# Side-chain substitutions in an antibody Fv against a Nocardia DUF2277 family protein

The target was a DUF2277 family protein from Nocardia: MSRNITVLRGLEPPATEQEIYAAAQEYVRKVGGVSGLSSTTKPAFDKAVATIAAATTTLLAELPTRGLPPTTDSPLR

The starting Fv, with its heavy chain (HC) and light chain (LC) each numbered sequentially: VH: QITLKESGPTLVKPTQTLTLTCTFSGFSLSTSGVHVSWIRQPPGKALEWLALIFRGGRQSNNPSLKSRLTVTKDTSKNQVVLTMTNMDPVDTATYYCARVIGLFAMDYWGQGTLVTVSS VL: DIQMTQSPSSLSTSVGDRVTITCRASQGRTFLVAWYQQKPGKAPKLLIYEASKLQSGVASRFSGSGSGTDFTFTISSLQPEDVATYFCQQYTYRPYTFGQGTKLEIK

Predicted structure:
């Protein structure tokens, strides 16, 4: 299980940009099979991460509110 | 044809609350993936992003102005409303609303409305 | 906040010339960049997004490139209607900050 890919919906305080970016980065690293960055892979990697983070931000904003604050026991906190 | 138009007062006194309305034609605020942003431009200065309201109604604000800004929307009227409290002369600017496509770039802008804050 | 430093602040050149405007981010994590054109008295118009993608309906003489902290906007052959102020914007981290602008004029 990836350390940074966890449920972000409903966190208190709300998920930070850093938390969303970290999850996106870990996803892209795993799916892309990138263990290290080179001058040829870094531009594509960074753009993919930023794009996925933006999409994730939109997802979290459009999903219904949970109604109660979640616990603070998120692995990222 | 997609158009956005800002409306509201052009003169506001210091400490008052500004309310601006953005009215949309040619698309619905309920359209998937469409969000709305507010931006201002003080005379002769750079554009400053103020806030974004997502299709679902949640807002995301410029952290430096977070306590002063509220953005709401009324899908039935196809309108988005910016409220900004405790206006000061430094808030004098042209205020724009803009449509946001899903990566937060702003593809259609309103014509803008100049808001002057003075005694 | 990420500061976007744009240069030059103004530029005067001839029809047909190649125009280059640069934008530098204050931190090395800015990867979604847009370029806007603003004519006097008008709202900005989106030209380029994601650093290099041309917006629909925008003339092909406009282009963008860059990665890391350095981004470039180019007009391959300047036309009279291109007289405007041009702004870069990063839209990855809030607040989504704009460059100070480059005023482009024709001699």
């Amino acid at each position: 299980m990836s350390r940074n890919i966890t449920v972000l919906r409903g966190l208190e305080p709300p998920a930070t940009e850093q938390e969303i970016y970290a999850a996106a980065q870990e996803y892209v690293r795993k799916v892309g099979g990138v263990s290290g960055l080179s001058s040829t892979t870094k531009p594509a990697f960074d753009k993919a991460v930023a794009t996925i983070a933006a999409a994730t931000t939109t997802l979290l904003a459009e999903l219904p509110t949970r109604g109660l604050p979640p616990t603070t026991d998120s692995p990222l906190r | 044809q997609i158009t956005l138009k800002e409306s509201g007062p052009t003169l506001v006194k210091p400490t008052q609350t500004l309310t601006l309305t953005c009215t949309f034609s040619g698309f619905s605020l309920s359209t998937s993936g469409v969000h709305v942003s507010w931006i201002r431009q003080p005379p002769g200065k750079a554009l400053e992003w103020l806030a974004l309201i997502f299709r679902g109604g949640r807002q995301s604000n410029n952290p430096s102005l977070k306590s002063r800004l509220t953005v709401t929307k009324d899908t039935s009227k196809n309108q988005v409303v910016l409220t900004m409290t405790n206006m000061d002369p430094v808030d004098t600017a042209t205020y724009y609303c803009a449509r946001v496509i899903g990566l937060f770039a702003m593809d259609y802008w309103g014509q803008g409305t100049l808001v002057t804050v003075s005694s | 906040d990420i500061q976007m430093t744009q240069s030059p602040s103004s530029l005067s050149t001839s029809v047909g010339d190649r125009v280059t405007i640069t934008c530098r981010a204050s931190q090395g994590r800015t990867f979604l960049v847009a370029w806007y054109q603003q004519k006097p008295g008008k709202a900005p118009k989106l030209l380029i997004y994601e650093a290099s993608k041309l917006q629909s309906g925008v003339a092909s003489r406009f282009s963008g490139s860059g990665s890391g902290t350095d981004f470039t906007f180019t007009i391959s052959s300047l036309q009279p209607e291109d007289v405007a102020t041009y702004f870069c914007q990063q839209y990855t981290y809030r607040p989504y900050t704009f460059g100070q602008g480059t005023k482009l004029e024709i001699k």

Every structure and effect described here was predicted by computation, and none was measured.

## LC Leu32Ile

LC Leu32Ile, in CDR-L1, was predicted to bind more weakly than the starting design. The leucine had rested against target Ala50, whereas the variant could not be placed reliably on the target. Isoleucine branches closer to the backbone, which may have fitted poorly here. The starting design remained the template, the best design so far.

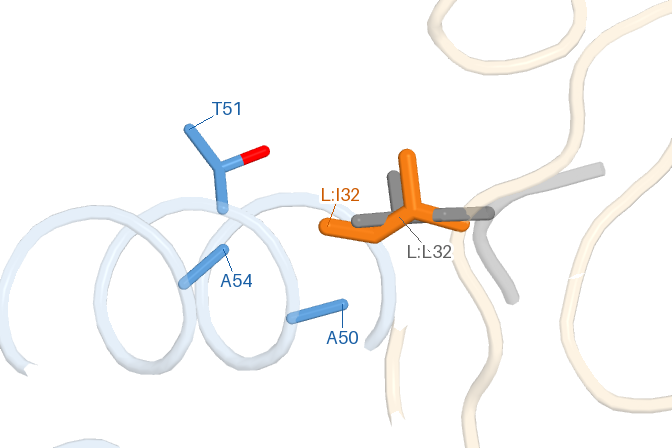
LC Leu32Ile, with the old side chain in gray, the new one in orange, and target Ala50, Thr51 and Ala54 in blue. Throughout, dashed lines are the polar contacts of just the one model drawn; a bond that most other predictions lack is treated as absent in the text.

## LC Tyr93Phe

LC Tyr93Phe, in CDR-L3, was predicted to bind more tightly. Tyrosine had packed against target Tyr21, and phenylalanine reached target Glu17 as well. Elsewhere, hydrogen bonds formed from the HC Gly56 backbone to target Glu62, and from HC Arg58 to the backbone of target Ala61 and Leu63. Removing the hydroxyl perhaps let the ring settle better. This variant became the template.

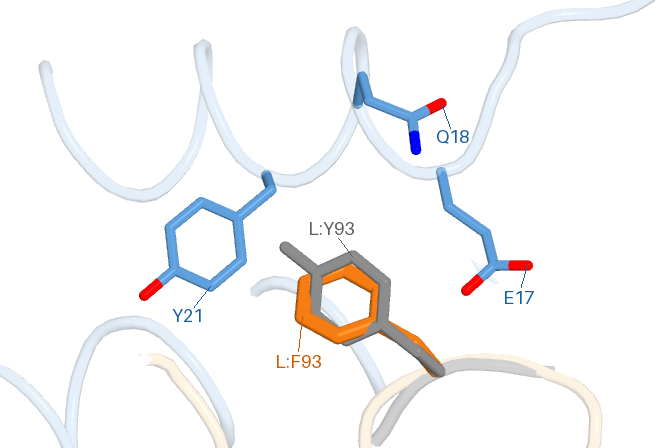
LC Tyr93Phe beside target Glu17, Gln18 and Tyr21.

## LC Glu50Pro

LC Glu50Pro, in CDR-L2, brought a large predicted loss and was dropped. The glutamate had only grazed target Lys47 and Thr51, and the variant had no dependable binding geometry. Proline removes a negative charge near that lysine and constrains the backbone, and either could have mattered.

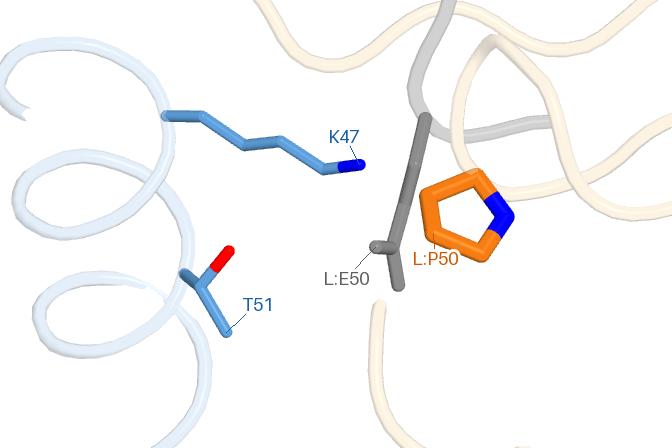
LC Glu50Pro with target Lys47 and Thr51.

## LC Thr92Phe

LC Thr92Phe, in CDR-L3, was predicted to boost binding and was carried forward. In the template, threonine had just brushed target Glu17, while phenylalanine packed against target Tyr21, plausibly a favorable pairing of aromatic rings.

Other contacts shifted too. HC Phe54 moved from target Thr58 to Thr57, HC Leu103 gained target Ala50, and LC Phe31 gained target Lys47. The hydrogen bonds from HC Gly56 to target Glu62 and from HC Arg58 to target Ala61 disappeared, apparently an affordable price for the new packing.

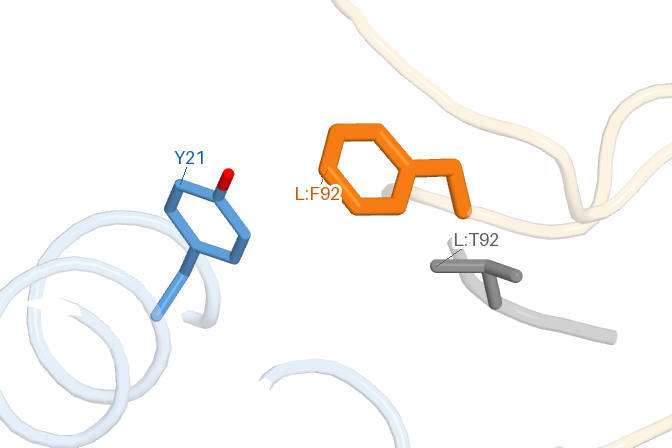
LC Thr92Phe next to target Tyr21.

## HC Phe104Leu

With HC Phe104Leu, in CDR-H3, the Fv was expected to be a much weaker binder. Phenylalanine had lain against Ala54 and Thr57 on a target helix, and no convincing arrangement emerged with leucine. Such small residues probably leave a surface that a broad ring covers better than a shorter, branched chain. The template kept phenylalanine.

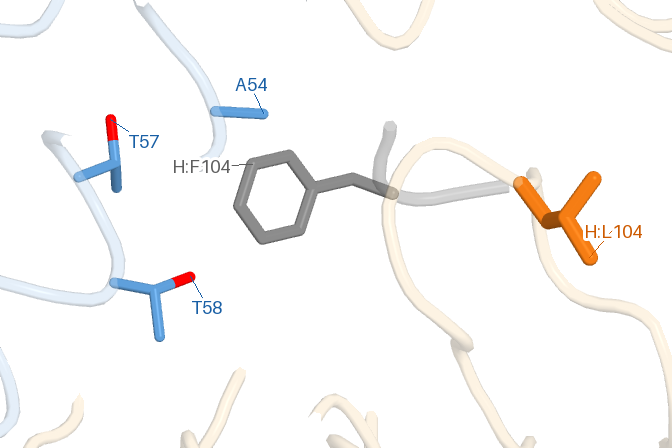
HC Phe104Leu, laid onto the template's pose, with target Ala54, Thr57 and Thr58.

## LC Glu50Gln

LC Glu50Gln was predicted to diminish binding sharply, so glutamate stayed. By now it formed a salt bridge with target Lys47, while the glutamine variant's placement was uncertain. Glutamine has nearly the same shape but no charge. Together with the proline result, this suggested that the negative charge was what counted.

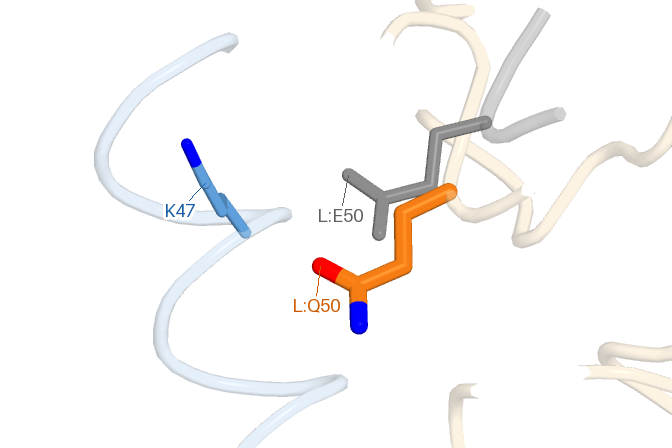
LC Glu50Gln near target Lys47.

## LC Phe93Tyr

LC Phe93Tyr, which restored the starting residue, was predicted to bind far more weakly and was set aside. Phenylalanine had been contacting target Glu17, Gln18 and Tyr21, but with the hydroxyl back the complex could not be modelled with confidence. Both directions of the swap thus favored phenylalanine, possibly because a hydroxyl is costly to bury without a good partner.

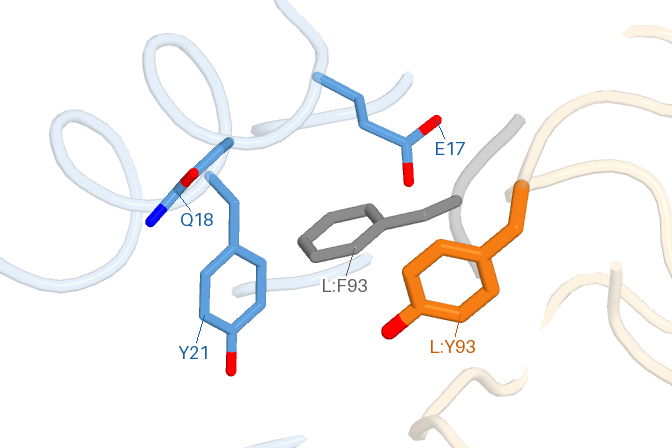
LC Phe93Tyr with target Glu17, Gln18 and Tyr21.

## LC Arg94His

A large predicted loss followed LC Arg94His, in CDR-L3. Arginine had packed against target Glu17 and hydrogen-bonded to it through its own backbone, and the variant lacked a trustworthy pose. Histidine is shorter and mostly neutral, so it was probably a poorer partner for an acidic residue. Arginine was retained.

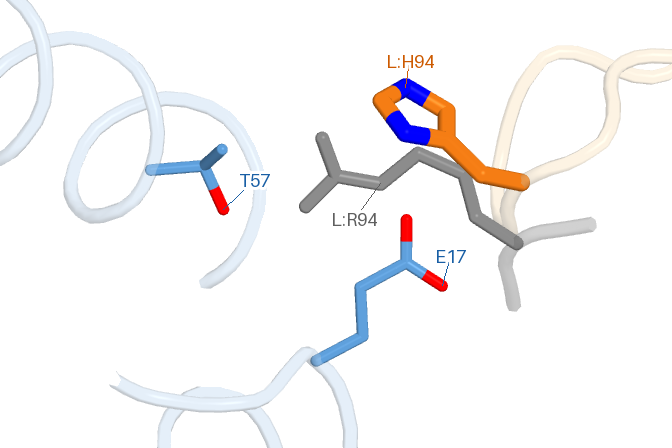
LC Arg94His with target Glu17 and Thr57.

## HC Ala105Leu

The HC Ala105Leu variant was expected to be a stronger binder and became the template. Neither residue at this CDR-H3 position touched the target consistently, and the salt bridge between HC Arg55 and target Glu62 was lost, so the contacts did not explain the gain. Leucine might have supported the loop from within the antibody.

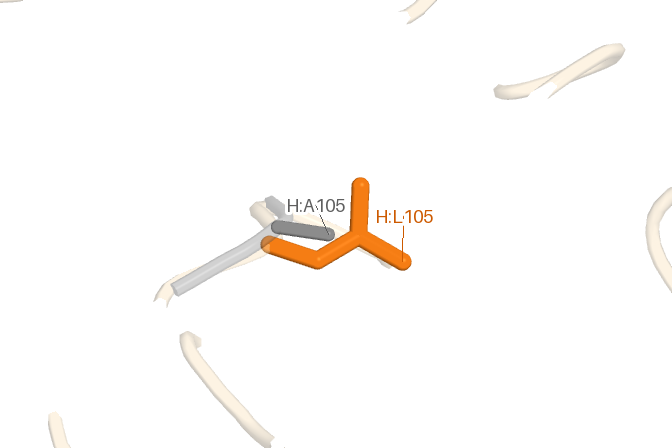
HC Ala105Leu, with no target residue close enough to be drawn.

## LC Phe92Arg

LC Phe92Arg was predicted to diminish binding greatly and was not kept. Arginine still lay against target Tyr21, as phenylalanine had, while LC Phe93 lost target Gln18 and HC Leu103 picked up target Thr51. Merely reaching the tyrosine seemed insufficient. Phenylalanine had now outranked both threonine and arginine, suggesting a preference for a large nonpolar surface.

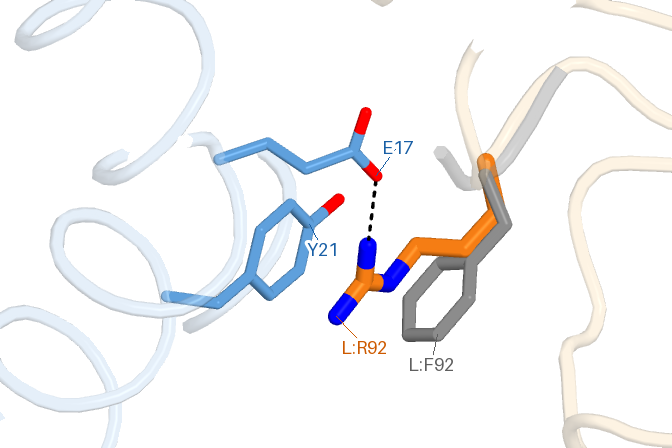
LC Phe92Arg beside target Glu17 and Tyr21.

## HC Gly102Met

HC Gly102Met, in CDR-H3, gave a predicted loss, leaving the template as it was. Glycine had made marginal contact with target Ala54, and methionine found no lasting partner on the target despite its length. The loop may have needed glycine's small size or backbone freedom.

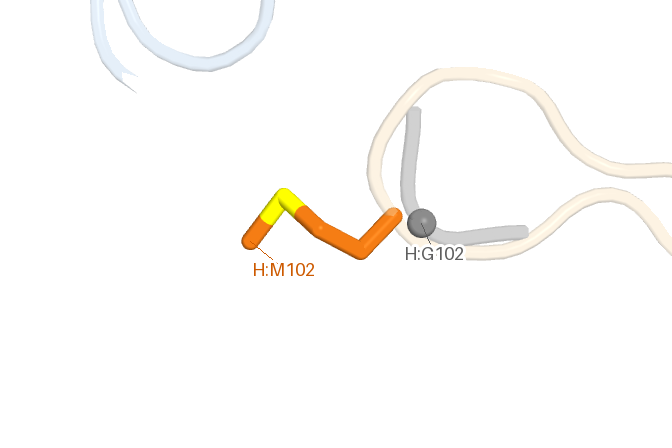
HC Gly102Met, with no target residue within drawing range.

## LC Arg29Trp

LC Arg29Trp, in CDR-L1, left predicted binding about the same. Arginine had scarcely reached target Lys42, and tryptophan made no persistent contact. Tolerance of such different side chains suggested a peripheral position, and the template kept arginine.

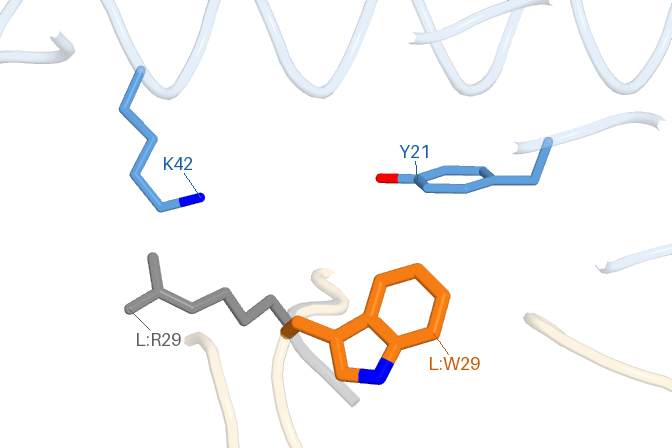
LC Arg29Trp with target Tyr21 and Lys42.

## LC Phe93Gly

The LC Phe93Gly variant was expected to be a weaker binder and was discarded. Packing against target Glu17, Gln18 and Tyr21 shrank to a faint touch on Glu17, although HC Leu103 gained target Thr51. Losing the ring presumably left this patch uncovered.

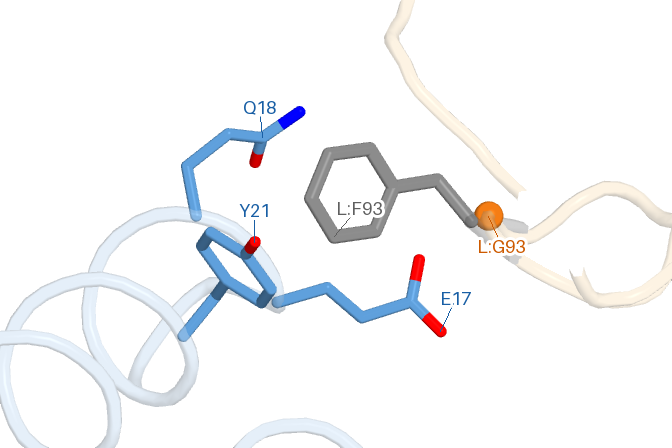
LC Phe93Gly near target Glu17, Gln18 and Tyr21.

## LC Phe31Arg

LC Phe31Arg, in CDR-L1, was predicted to bind much more weakly. The ring had spanned target Asp46, Lys47 and Ala50, whereas the variant's binding mode was unresolved. Arginine could in principle pair with the aspartate, but lost ring packing and a positive charge near the lysine may have outweighed that. Phenylalanine stayed.

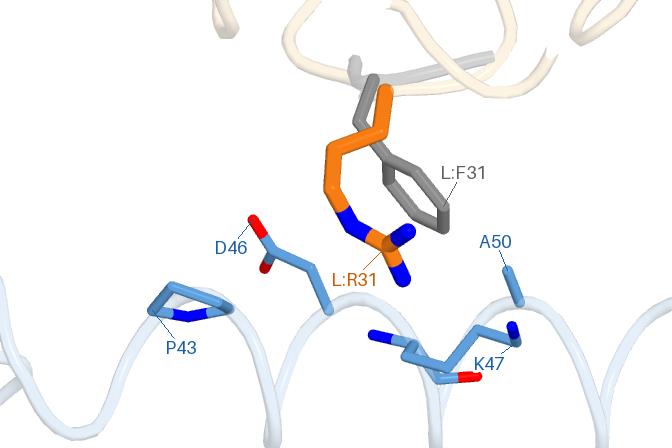
LC Phe31Arg, laid onto the template's pose, with target Pro43, Asp46, Lys47 and Ala50.

## HC Arg55Tyr

HC Arg55Tyr, in CDR-H2, made little difference to predicted binding and was not adopted. Both side chains only skimmed target Glu62. The arginine's salt bridge had already gone with HC Ala105Leu, so there was probably little left to lose.

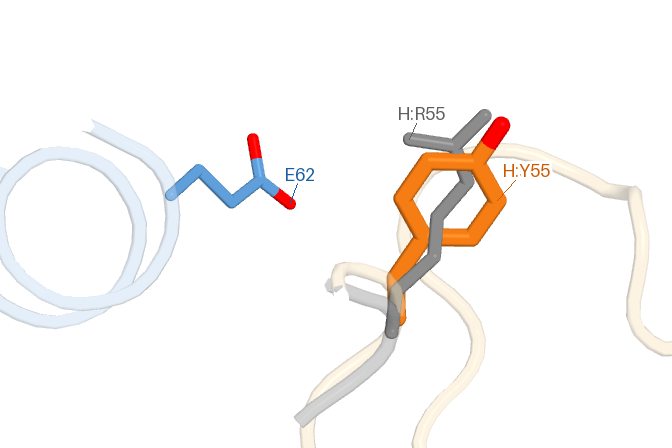
HC Arg55Tyr next to target Glu62.

## LC Thr92Phe + LC Tyr93Phe + HC Ala105Leu

The best design overall combined these three substitutions and was expected to be a much stronger binder than the start, although confidence in its modelled interface was moderate.

Its sequence: VH: QITLKESGPTLVKPTQTLTLTCTFSGFSLSTSGVHVSWIRQPPGKALEWLALIFRGGRQSNNPSLKSRLTVTKDTSKNQVVLTMTNMDPVDTATYYCARVIGLFLMDYWGQGTLVTVSS VL: DIQMTQSPSSLSTSVGDRVTITCRASQGRTFLVAWYQQKPGKAPKLLIYEASKLQSGVASRFSGSGSGTDFTFTISSLQPEDVATYFCQQYFFRPYTFGQGTKLEIK

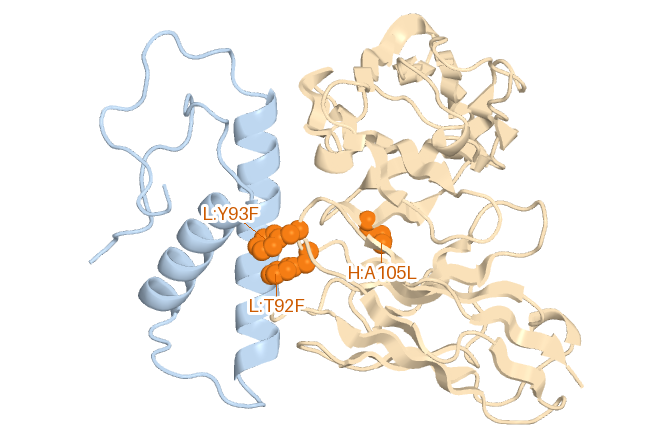
The final complex, with the target in pale blue, the Fv in pale orange and the side chains that differ from the start as orange spheres.

## What this target wants from a binder

The predictions favored aromatic packing against the target's helices. Phenylalanine was preferred at LC 92 and 93 around target Tyr21, at LC 31 across target Asp46, Lys47 and Ala50, and at HC 104 over target Ala54 and Thr57. HC Phe54, Arg58 and Leu103 also packed against the target, but no alternatives were tried there.

They also favored complementary charges, with LC Glu50 bridging to target Lys47 and LC Arg94 to target Glu17 in the final model. Leucine at LC 32 and HC 105 and glycine at HC 102 were preferred for less clear reasons, while LC 29 and HC 55 each tolerated an aromatic replacement.

The changes to avoid, by these predictions, were replacing the rings at LC 31 or 92 with arginine, shrinking those at LC 93 or HC 104, adding a hydroxyl at LC 93, and giving up the charge at LC 50 or 94.